# Side-chain swaps in an antibody Fv against a helix-turn-helix protein

The target is a helix-turn-helix protein from Akkermansia glycaniphila, possibly just one domain of it.

Target sequence, whose residues carry no prefix: MEQKRIGLNIIGENLRRIRKSKKWTQTALIAHCQIMGWQLSRESLAKVETGLRRVNDAEVCLFAKVLRCPIDALMEGADEFLLAVARHGPDVS

Starting Fv, with heavy (H:) and light (L:) chains each numbered sequentially: VH: QVQLQQSGPELEKPGASVKISCKASGYTFTSHGINWVKQSHGKSLEWIGLINPFNGNPSYNQKFRGKATLTVDKSSSTAYMDLLSLTSEDSAVYFCARLSIDDLSFDYWGSGTPVTVSS VL: DIELTQSPAIMSASPGEKVTMTCSASSSVNYIHWYQQKSGTSPKRWIYDNSKLASGVPGRFSGSGSGNSYSLTISSVEAEDDATYYCQQLHDTTFTFGSGTKVEIK

Predicted structure:
Amino acid sequence: MEQKRIGLNIIGENLRRIRKSKKWTQTALIAHCQIMGWQLSRESLAKVETGLRRVNDAEVCLFAKVLRCPIDALMEGADEFLLAVARHGPDVS
Amino acid sequence: QVQLQQSGPELEKPGASVKISCKASGYTFTSHGINWVKQSHGKSLEWIGLINPFNGNPSYNQKFRGKATLTVDKSSSTAYMDLLSLTSEDSAVYFCARLSIDDLSFDYWGSGTPVTVSS
Amino acid sequence: DIELTQSPAIMSASPGEKVTMTCSASSSVNYIHWYQQKSGTSPKRWIYDNSKLASGVPGRFSGSGSGNSYSLTISSVEAEDDATYYCQQLHDTTFTFGSGTKVEIK
Repeated sequence: MEQKRIGLNIIGENLRRIRKSKKWTQTALIAHCQIMGWQLSRESLAKVETGLRRVNDAEVCLFAKVLRCPIDALMEGADEFLLAVARHGPDVS
Repeated sequence: QVQLQQSGPELEKPGASVKISCKASGYTFTSHGINWVKQSHGKSLEWIGLINPFNGNPSYNQKFRGKATLTVDKSSSTAYMDLLSLTSEDSAVYFCARLSIDDLSFDYWGSGTPVTVSS
Repeated sequence: DIELTQSPAIMSASPGEKVTMTCSASSSVNYIHWYQQKSGTSPKRWIYDNSKLASGVPGRFSGSGSGNSYSLTISSVEAEDDATYYCQQLHDTTFTFGSGTKVEIK
């Protein structure tokens, strides 16, 4: 992958790509999240898309709902980043 | 079995206020926003606003700020709309409707509450 | 705010005819929902996310379109289809409805 540095999530690049394919601004996406009842700020969305913020399993599901995409679309091409992004237990060196 | 049961018809004078209720059943009340919609006789549907029943936060159509106030009572699974300072322009049928979190459509509607404002 | 213009405002049809109505948006939108309202009743969700039929909606109904122009089609109308059909969209944090298309069945 010629993508940027290893970040704190595996979905951000795909999220940005799918959002742009719908011709949505970040503001448009967060408006949908807010109507759904998820108070996601534009600043937090920007950090997710650039890998500067972790994303939990519920948030992955909510992003997939807002974008009308399968969860697998958000995970596409992420296999080589999984170990770099995952948190490791205290016994890991 | 999702049901939204609205309060009955209202007849009021100009300058009065009215409170309309929408009691939800058949689902987890706090999981879906409740919308309110105005339908004037012979006119299209107008979205008034929605309320998030989990935290009680409303969102309003700018046109209805100062006219409508949205609240919820979690313990009774009931959403309320207060219409203030009624005029003849407020005569309409008012619907509550549940927000689908999958697609943001209005998937279930109440039966409507007619409000008539006459001098 | 995005304006939704529905056409025609009123149409007549005989049982068995194919009817098509349109919903035109003032700016491009990704998703249109359609509601059916029979006289004296509440609206019902009919078609959502452009083309998905709500539960219990007969297969003679279909939705299509993209961008600025969306359509609801009834392949062969029946007497029970006598109703007004409204389109709806969400832009920013504001929902708007079209003005409606009233279908009258002879």

All structures and binding effects here are model predictions, so experiments might show something different.

## 1. H:serine 59 to tyrosine

Swapping H:serine 59 to tyrosine makes the modelled interaction weaker than in the starting design, which remains the reference. This CDR-H2 serine has no consistent contact with the target. The variant cannot be placed reliably, so contacts do not explain the loss.

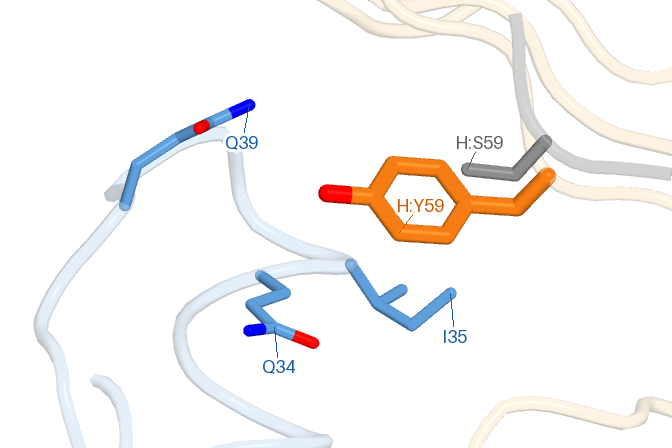
H:serine 59 to tyrosine, with the old side chain gray, the new one orange, and target Gln34, Ile35 and Gln39 blue. In every panel, a dashed line is a polar contact in that particular model; the description keeps to bonds found in a majority of the models.

## 2. H:aspartate 103 to leucine

The variant taking H:aspartate 103 to leucine ranks far lower and is dropped. In the reference, this CDR-H3 residue hydrogen-bonds through its backbone to target Arg68. Leucine has the same backbone atoms, yet the binding geometry becomes uncertain. Perhaps the aspartate helps shape the loop, or its charge suits the nearby arginine.

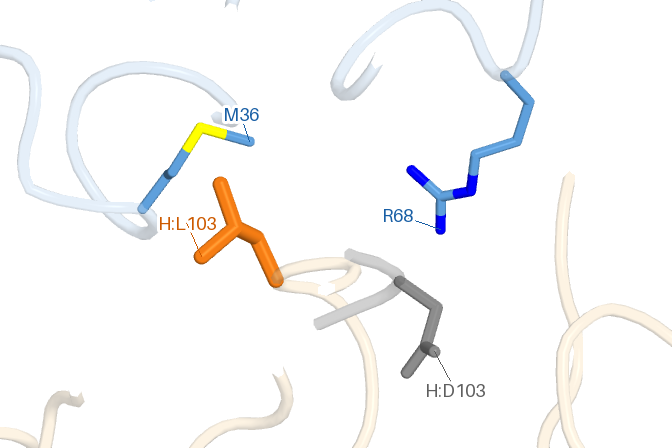
H:aspartate 103 to leucine, overlaid on the reference pose beside target Met36 and Arg68.

## 3. H:aspartate 102 to glutamate

Changing H:aspartate 102 to glutamate is computed to be unfavorable, so aspartate stays. Either acid forms a salt bridge from CDR-H3 to target Lys65, leaving the difference unexplained by contacts. Glutamate's longer, more flexible side chain may cost more to hold in place.

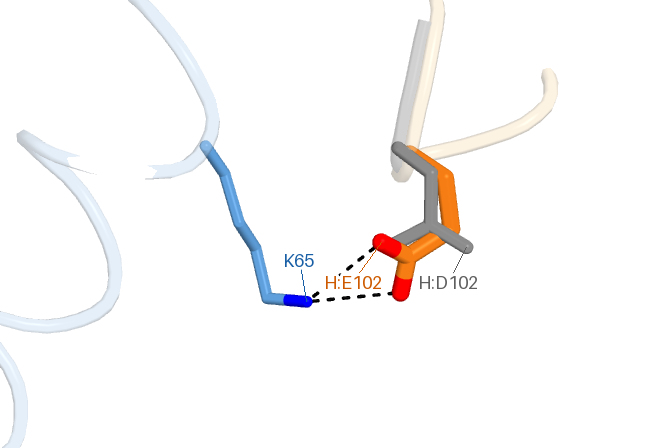
H:aspartate 102 to glutamate, beside target Lys65.

## 4. H:phenylalanine 106 to leucine

With H:phenylalanine 106 swapped to leucine, the Fv is predicted to bind much more weakly, and the reference stands. The phenylalanine makes no lasting target contact, yet without it no dependable binding arrangement emerges. Its ring may support the base of CDR-H3 or the pairing of the antibody chains.

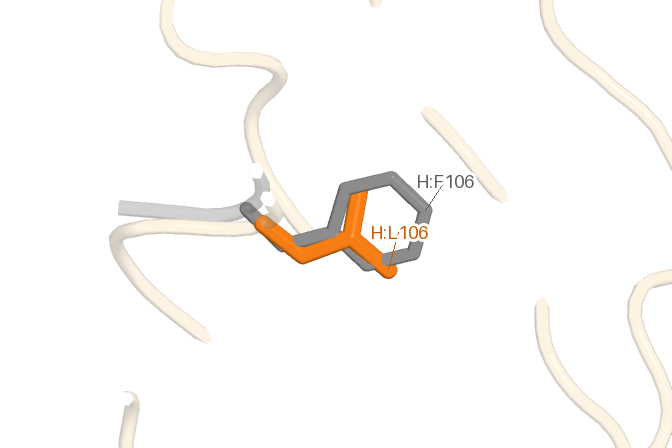
H:phenylalanine 106 to leucine, with no target residue near enough to draw.

## 5. H:aspartate 102 to asparagine

The swap of H:aspartate 102 to asparagine ranks lower and is not kept. The salt bridge with target Lys65 becomes a hydrogen bond. Asparagine preserves size without charge, while glutamate preserves charge with extra length, so together they suggest that this site prefers a short acid.

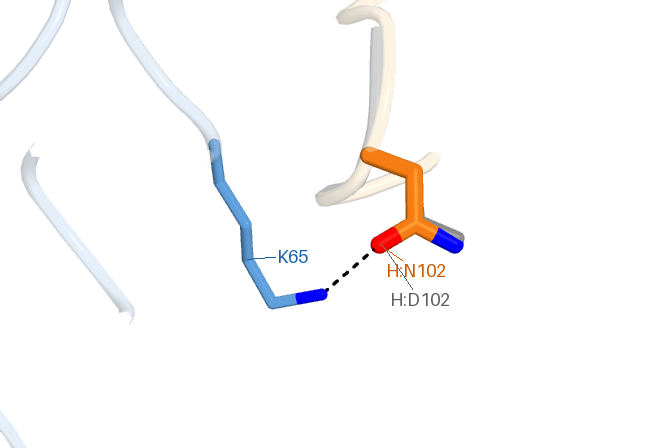
H:aspartate 102 to asparagine, next to target Lys65.

## 6. Swaps at H:101, H:103, L:31 and L:92

This variant combines H:isoleucine 101 to tyrosine, H:aspartate 103 to glutamine, L:tyrosine 31 to arginine and L:aspartate 92 to methionine. The modelled interaction gets much weaker, and none is retained.

In the reference, L:Tyr31 of CDR-L1 hydrogen-bonds to target Lys22 and rests against Trp24 and Arg68, while H:Asp103 makes its backbone bond to Arg68. H:Ile101 only grazes Met36 and Lys65, as L:Asp92 does Ala31. An arginine at L:31 could be repelled by its positive neighbors, but the variant's placement is uncertain and no single swap can be blamed.

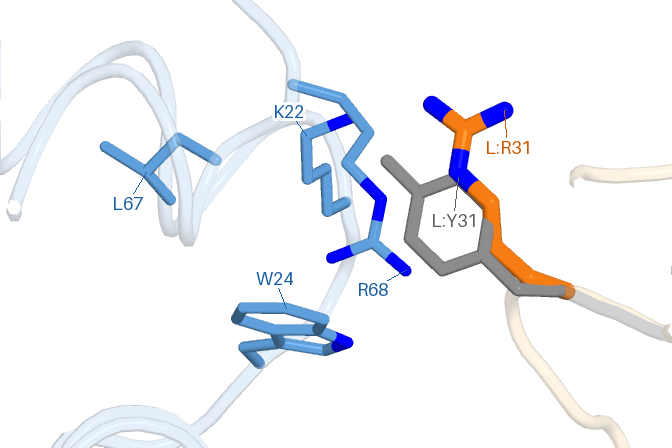
L:tyrosine 31 to arginine, overlaid on the reference pose with target Lys22, Trp24, Leu67 and Arg68.

## 7. Swaps at H:52, H:54, L:90 and L:91

Together, H:asparagine 52 to glutamine, H:phenylalanine 54 to isoleucine, L:leucine 90 to aspartate and L:histidine 91 to tyrosine give a variant predicted to bind more tightly. It becomes the reference.

In CDR-H2, H:Asn52 only brushes target Gly37, whereas the longer glutamine lies against it and hydrogen-bonds to the Ile35 backbone. H:Ile54 just reaches Gly37, where phenylalanine has no stable contact.

In CDR-L3, L:90 trades packing against His32 and Ile35 for a salt bridge with Arg68. L:Tyr91, replacing a largely unengaged histidine, leans on Trp24, hydrogen-bonds to the backbones of Lys22 and Lys23, and bonds through its own backbone to His32.

Elsewhere, L:Thr93 gains packing against His32 as H:Leu104 loses it, L:Asn30 loses its hydrogen bond to Trp24, and L:Asp49 stops packing against Arg68. The new polar contacts plausibly outweigh these losses, though credit belongs to the whole set.

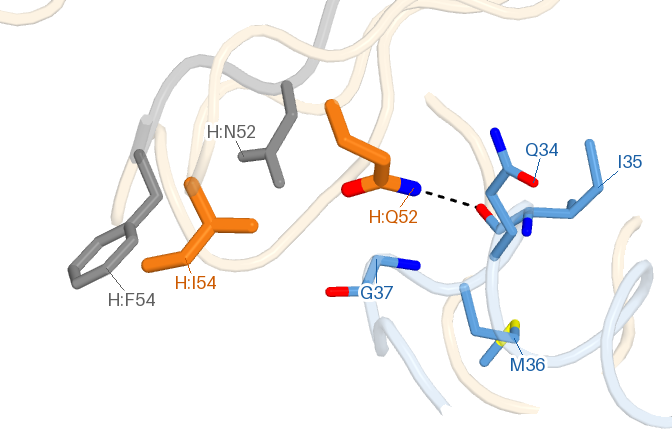
H:asparagine 52 to glutamine and H:phenylalanine 54 to isoleucine, with target Gln34, Ile35, Met36 and Gly37.

## 8. L:phenylalanine 95 to histidine

Swapping L:phenylalanine 95 to histidine is computed to be strongly unfavorable, and phenylalanine stays. Its ring, in CDR-L3, sits against Ile35 on a target helix, which histidine scarcely reaches. A smaller, more polar ring probably covers this hydrophobic side chain poorly.

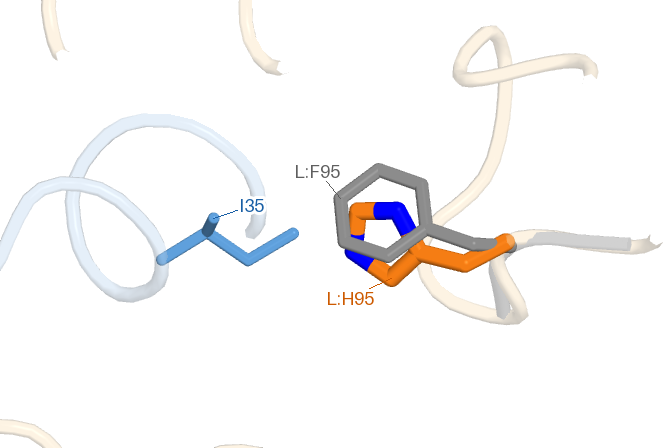
L:phenylalanine 95 to histidine, beside target Ile35.

## 9. L:aspartate 92 to tyrosine

The variant changing L:aspartate 92 to tyrosine ranks lower and is set aside. Aspartate only skims target His32, while tyrosine settles against Ala28. However, neighboring L:Tyr91 loses its packing with Trp24 and its hydrogen bonds to Lys23 and His32. Accommodating the ring seems to shift CDR-L3 away from more useful contacts.

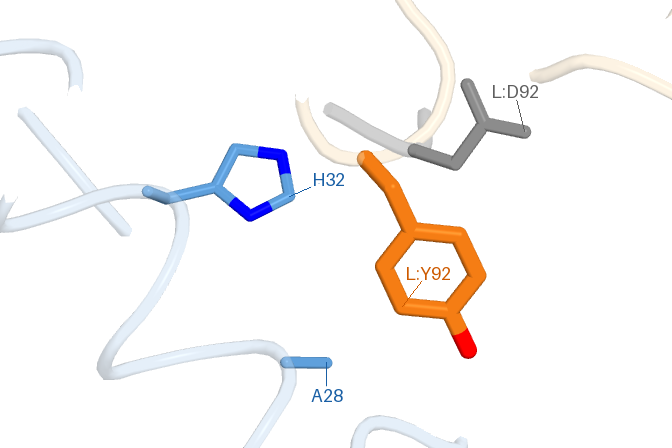
L:aspartate 92 to tyrosine, with target Ala28 and His32.

## 10. Swaps at H:57, H:104, L:33 and L:92

Here the swaps are H:asparagine 57 to leucine, H:leucine 104 to aspartate, L:histidine 33 to glutamate and L:aspartate 92 to threonine. The variant is predicted to bind more weakly, leaving the reference unchanged.

Some marginal contacts firm up: H:Leu57 packs against target Gln39, and L:Glu33 forms a salt bridge with Arg68. H:Asp103 also gains packing against Arg68, while L:92 still only skims His32. But H:104 gives up its close fit with Met36 for glancing contacts with His32, Ile35, Met36 and Arg68. Placing a charge beside hydrophobic residues may outweigh the gains, although that swap is not tested alone.

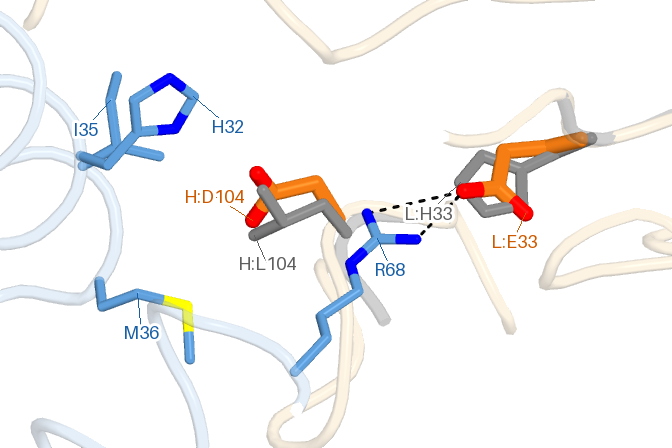
H:leucine 104 to aspartate and L:histidine 33 to glutamate, with target His32, Ile35, Met36 and Arg68.

## 11. L:tyrosine 31 to tryptophan

Changing L:tyrosine 31 to tryptophan leaves the modelled interaction about the same, so tyrosine is kept. In the current reference it rests on target Arg68, while tryptophan spreads across Lys22, Trp24, Leu67 and Arg68. H:Leu104 adds packing against Arg68, and L:Asn30 against Lys22. Broader contact does not automatically improve the prediction, and the contacts do not show why.

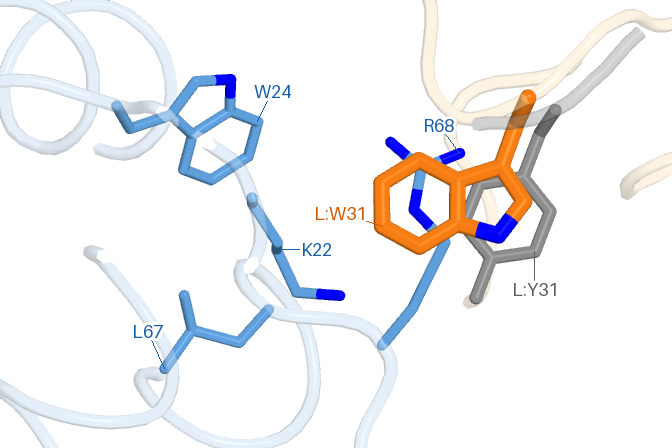
L:tyrosine 31 to tryptophan, among target Lys22, Trp24, Leu67 and Arg68.

## 12. H:glutamine 52 to leucine

After the swap of H:glutamine 52 to leucine, the modelled interaction gets weaker, and glutamine remains. Leucine packs against target Ile35 but lacks glutamine's hydrogen bond to that residue's backbone and its fit against Gly37. H:Leu104 also shifts from Met36 to Ile35. The exposed backbone near this helix end probably favors a polar partner.

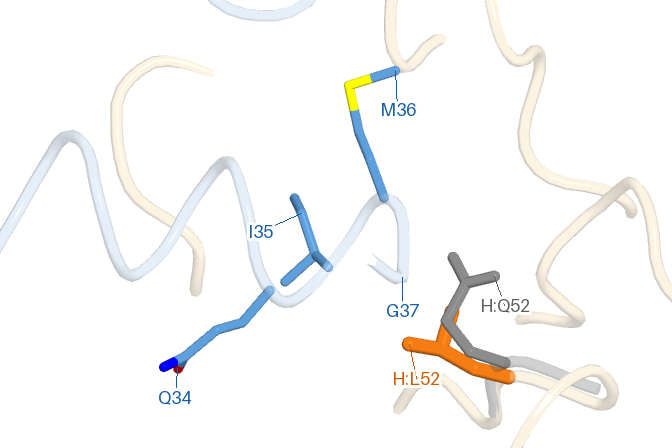
H:glutamine 52 to leucine, near target Gln34, Ile35, Met36 and Gly37.

## 13. H:serine 59 to tyrosine

On the current reference, H:serine 59 to tyrosine ranks higher and is carried forward. Serine only brushes target Ile35. Tyrosine lies against Gln34 and Ile35 and hydrogen-bonds to Gln39 and the Gln34 backbone, a good use of a ring with a polar tip. H:Gln52 also gains packing with Ile35 and a bond to the Met36 backbone.

The same swap ranks lower in variant 1. The designs differ only by the swaps of variant 7, which may position CDR-H2 so that the ring fits. A swap's value can depend on its background.

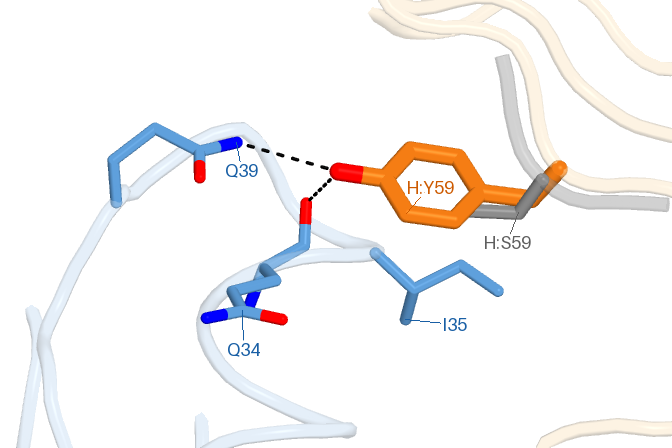
H:serine 59 to tyrosine, with target Gln34, Ile35 and Gln39.

## 14. L:threonine 93 to tryptophan

Taking L:threonine 93 to tryptophan is computed to be highly unfavorable, and the swap is discarded. Threonine fits against target Ala31, His32 and Ile35, and tryptophan keeps only Ala31 and Ile35. Hydrogen bonds to the target backbone also disappear, from L:Tyr91 to Lys22 and Lys23 and from H:Gln52 to Met36. Losses on both chains suggest that the bulky ring wedges the surfaces apart.

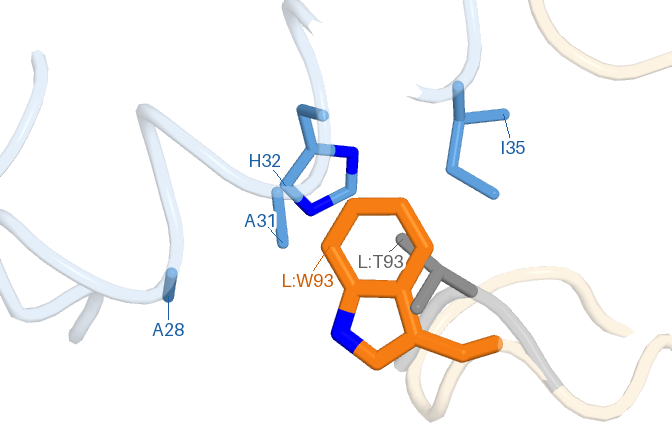
L:threonine 93 to tryptophan, beside target Ala28, Ala31, His32 and Ile35.

## 15. H:leucine 104 to phenylalanine

With H:leucine 104 changed to phenylalanine, the variant is predicted to bind more tightly and becomes the reference. Leucine rests on target Met36, whereas the ring also reaches His32, Ile35, Val66 and Arg68. H:Leu50 loses its packing with Ile35, and L:Tyr91 its bond to the Lys22 backbone. Better filling of a largely hydrophobic space between the target's helices apparently repays those costs.

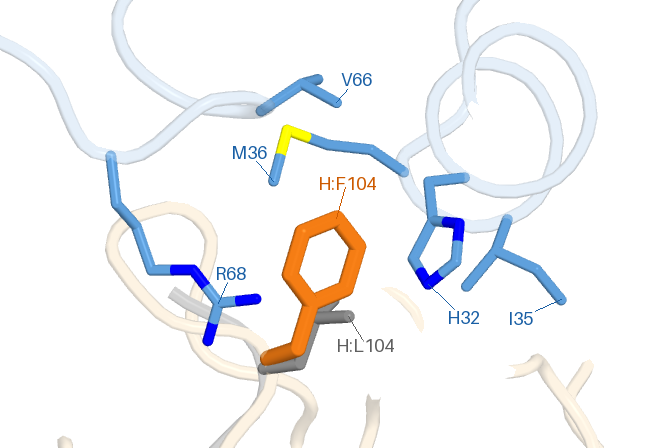
H:leucine 104 to phenylalanine, among target His32, Ile35, Met36, Val66 and Arg68.

## What the predictions favor against this target

The best design overall is variant 15, which ranks far higher than the start and has a confidently modelled interface. It carries H:Gln52, H:Ile54, H:Tyr59, H:Phe104, L:Asp90 and L:Tyr91.

Final sequence: VH: QVQLQQSGPELEKPGASVKISCKASGYTFTSHGINWVKQSHGKSLEWIGLIQPINGNPYYNQKFRGKATLTVDKSSSTAYMDLLSLTSEDSAVYFCARLSIDDFSFDYWGSGTPVTVSS VL: DIELTQSPAIMSASPGEKVTMTCSASSSVNYIHWYQQKSGTSPKRWIYDNSKLASGVPGRFSGSGSGNSYSLTISSVEAEDDATYYCQQDYDTTFTFGSGTKVEIK

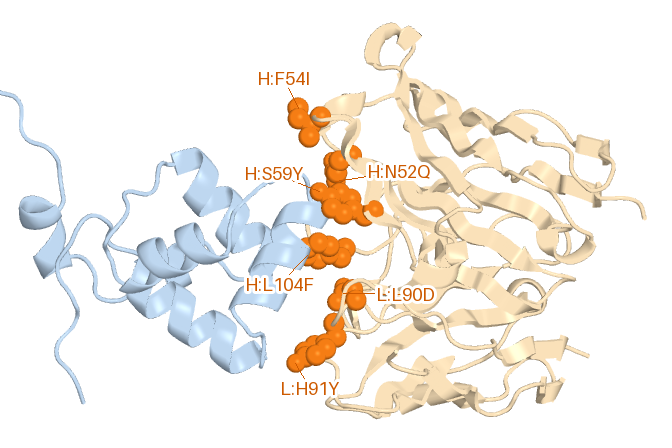
The final complex, with the target pale blue, the binder pale orange and side chains that differ from the start as orange spheres.

The predictions favor hydrophobic cover for target Ile35 and its neighbors, supplied by aromatic H:Phe104 and L:Phe95, along with H:Leu99 and compact L:Thr93. Around this center, they favor polar side chains that reach the target backbone: H:Gln52 and H:Tyr59 along Gln34 to Met36, and L:Asn30 and L:Tyr91 at Lys22 and Lys23.

The target's positive charges pair with short acids, Lys65 with H:Asp102 and Arg68 with L:Asp49 and L:Asp90. Arg68 also meets the H:Asp103 backbone and an aromatic ring at L:31, where tyrosine and tryptophan fare alike.

The predictions disfavor lengthening or neutralizing H:Asp102, putting leucine at H:52 or histidine at L:95, and adding large rings at L:92 or L:93. They also favor keeping H:Asp103 and H:Phe106, whose side chains may support the binding loop even with little direct target contact.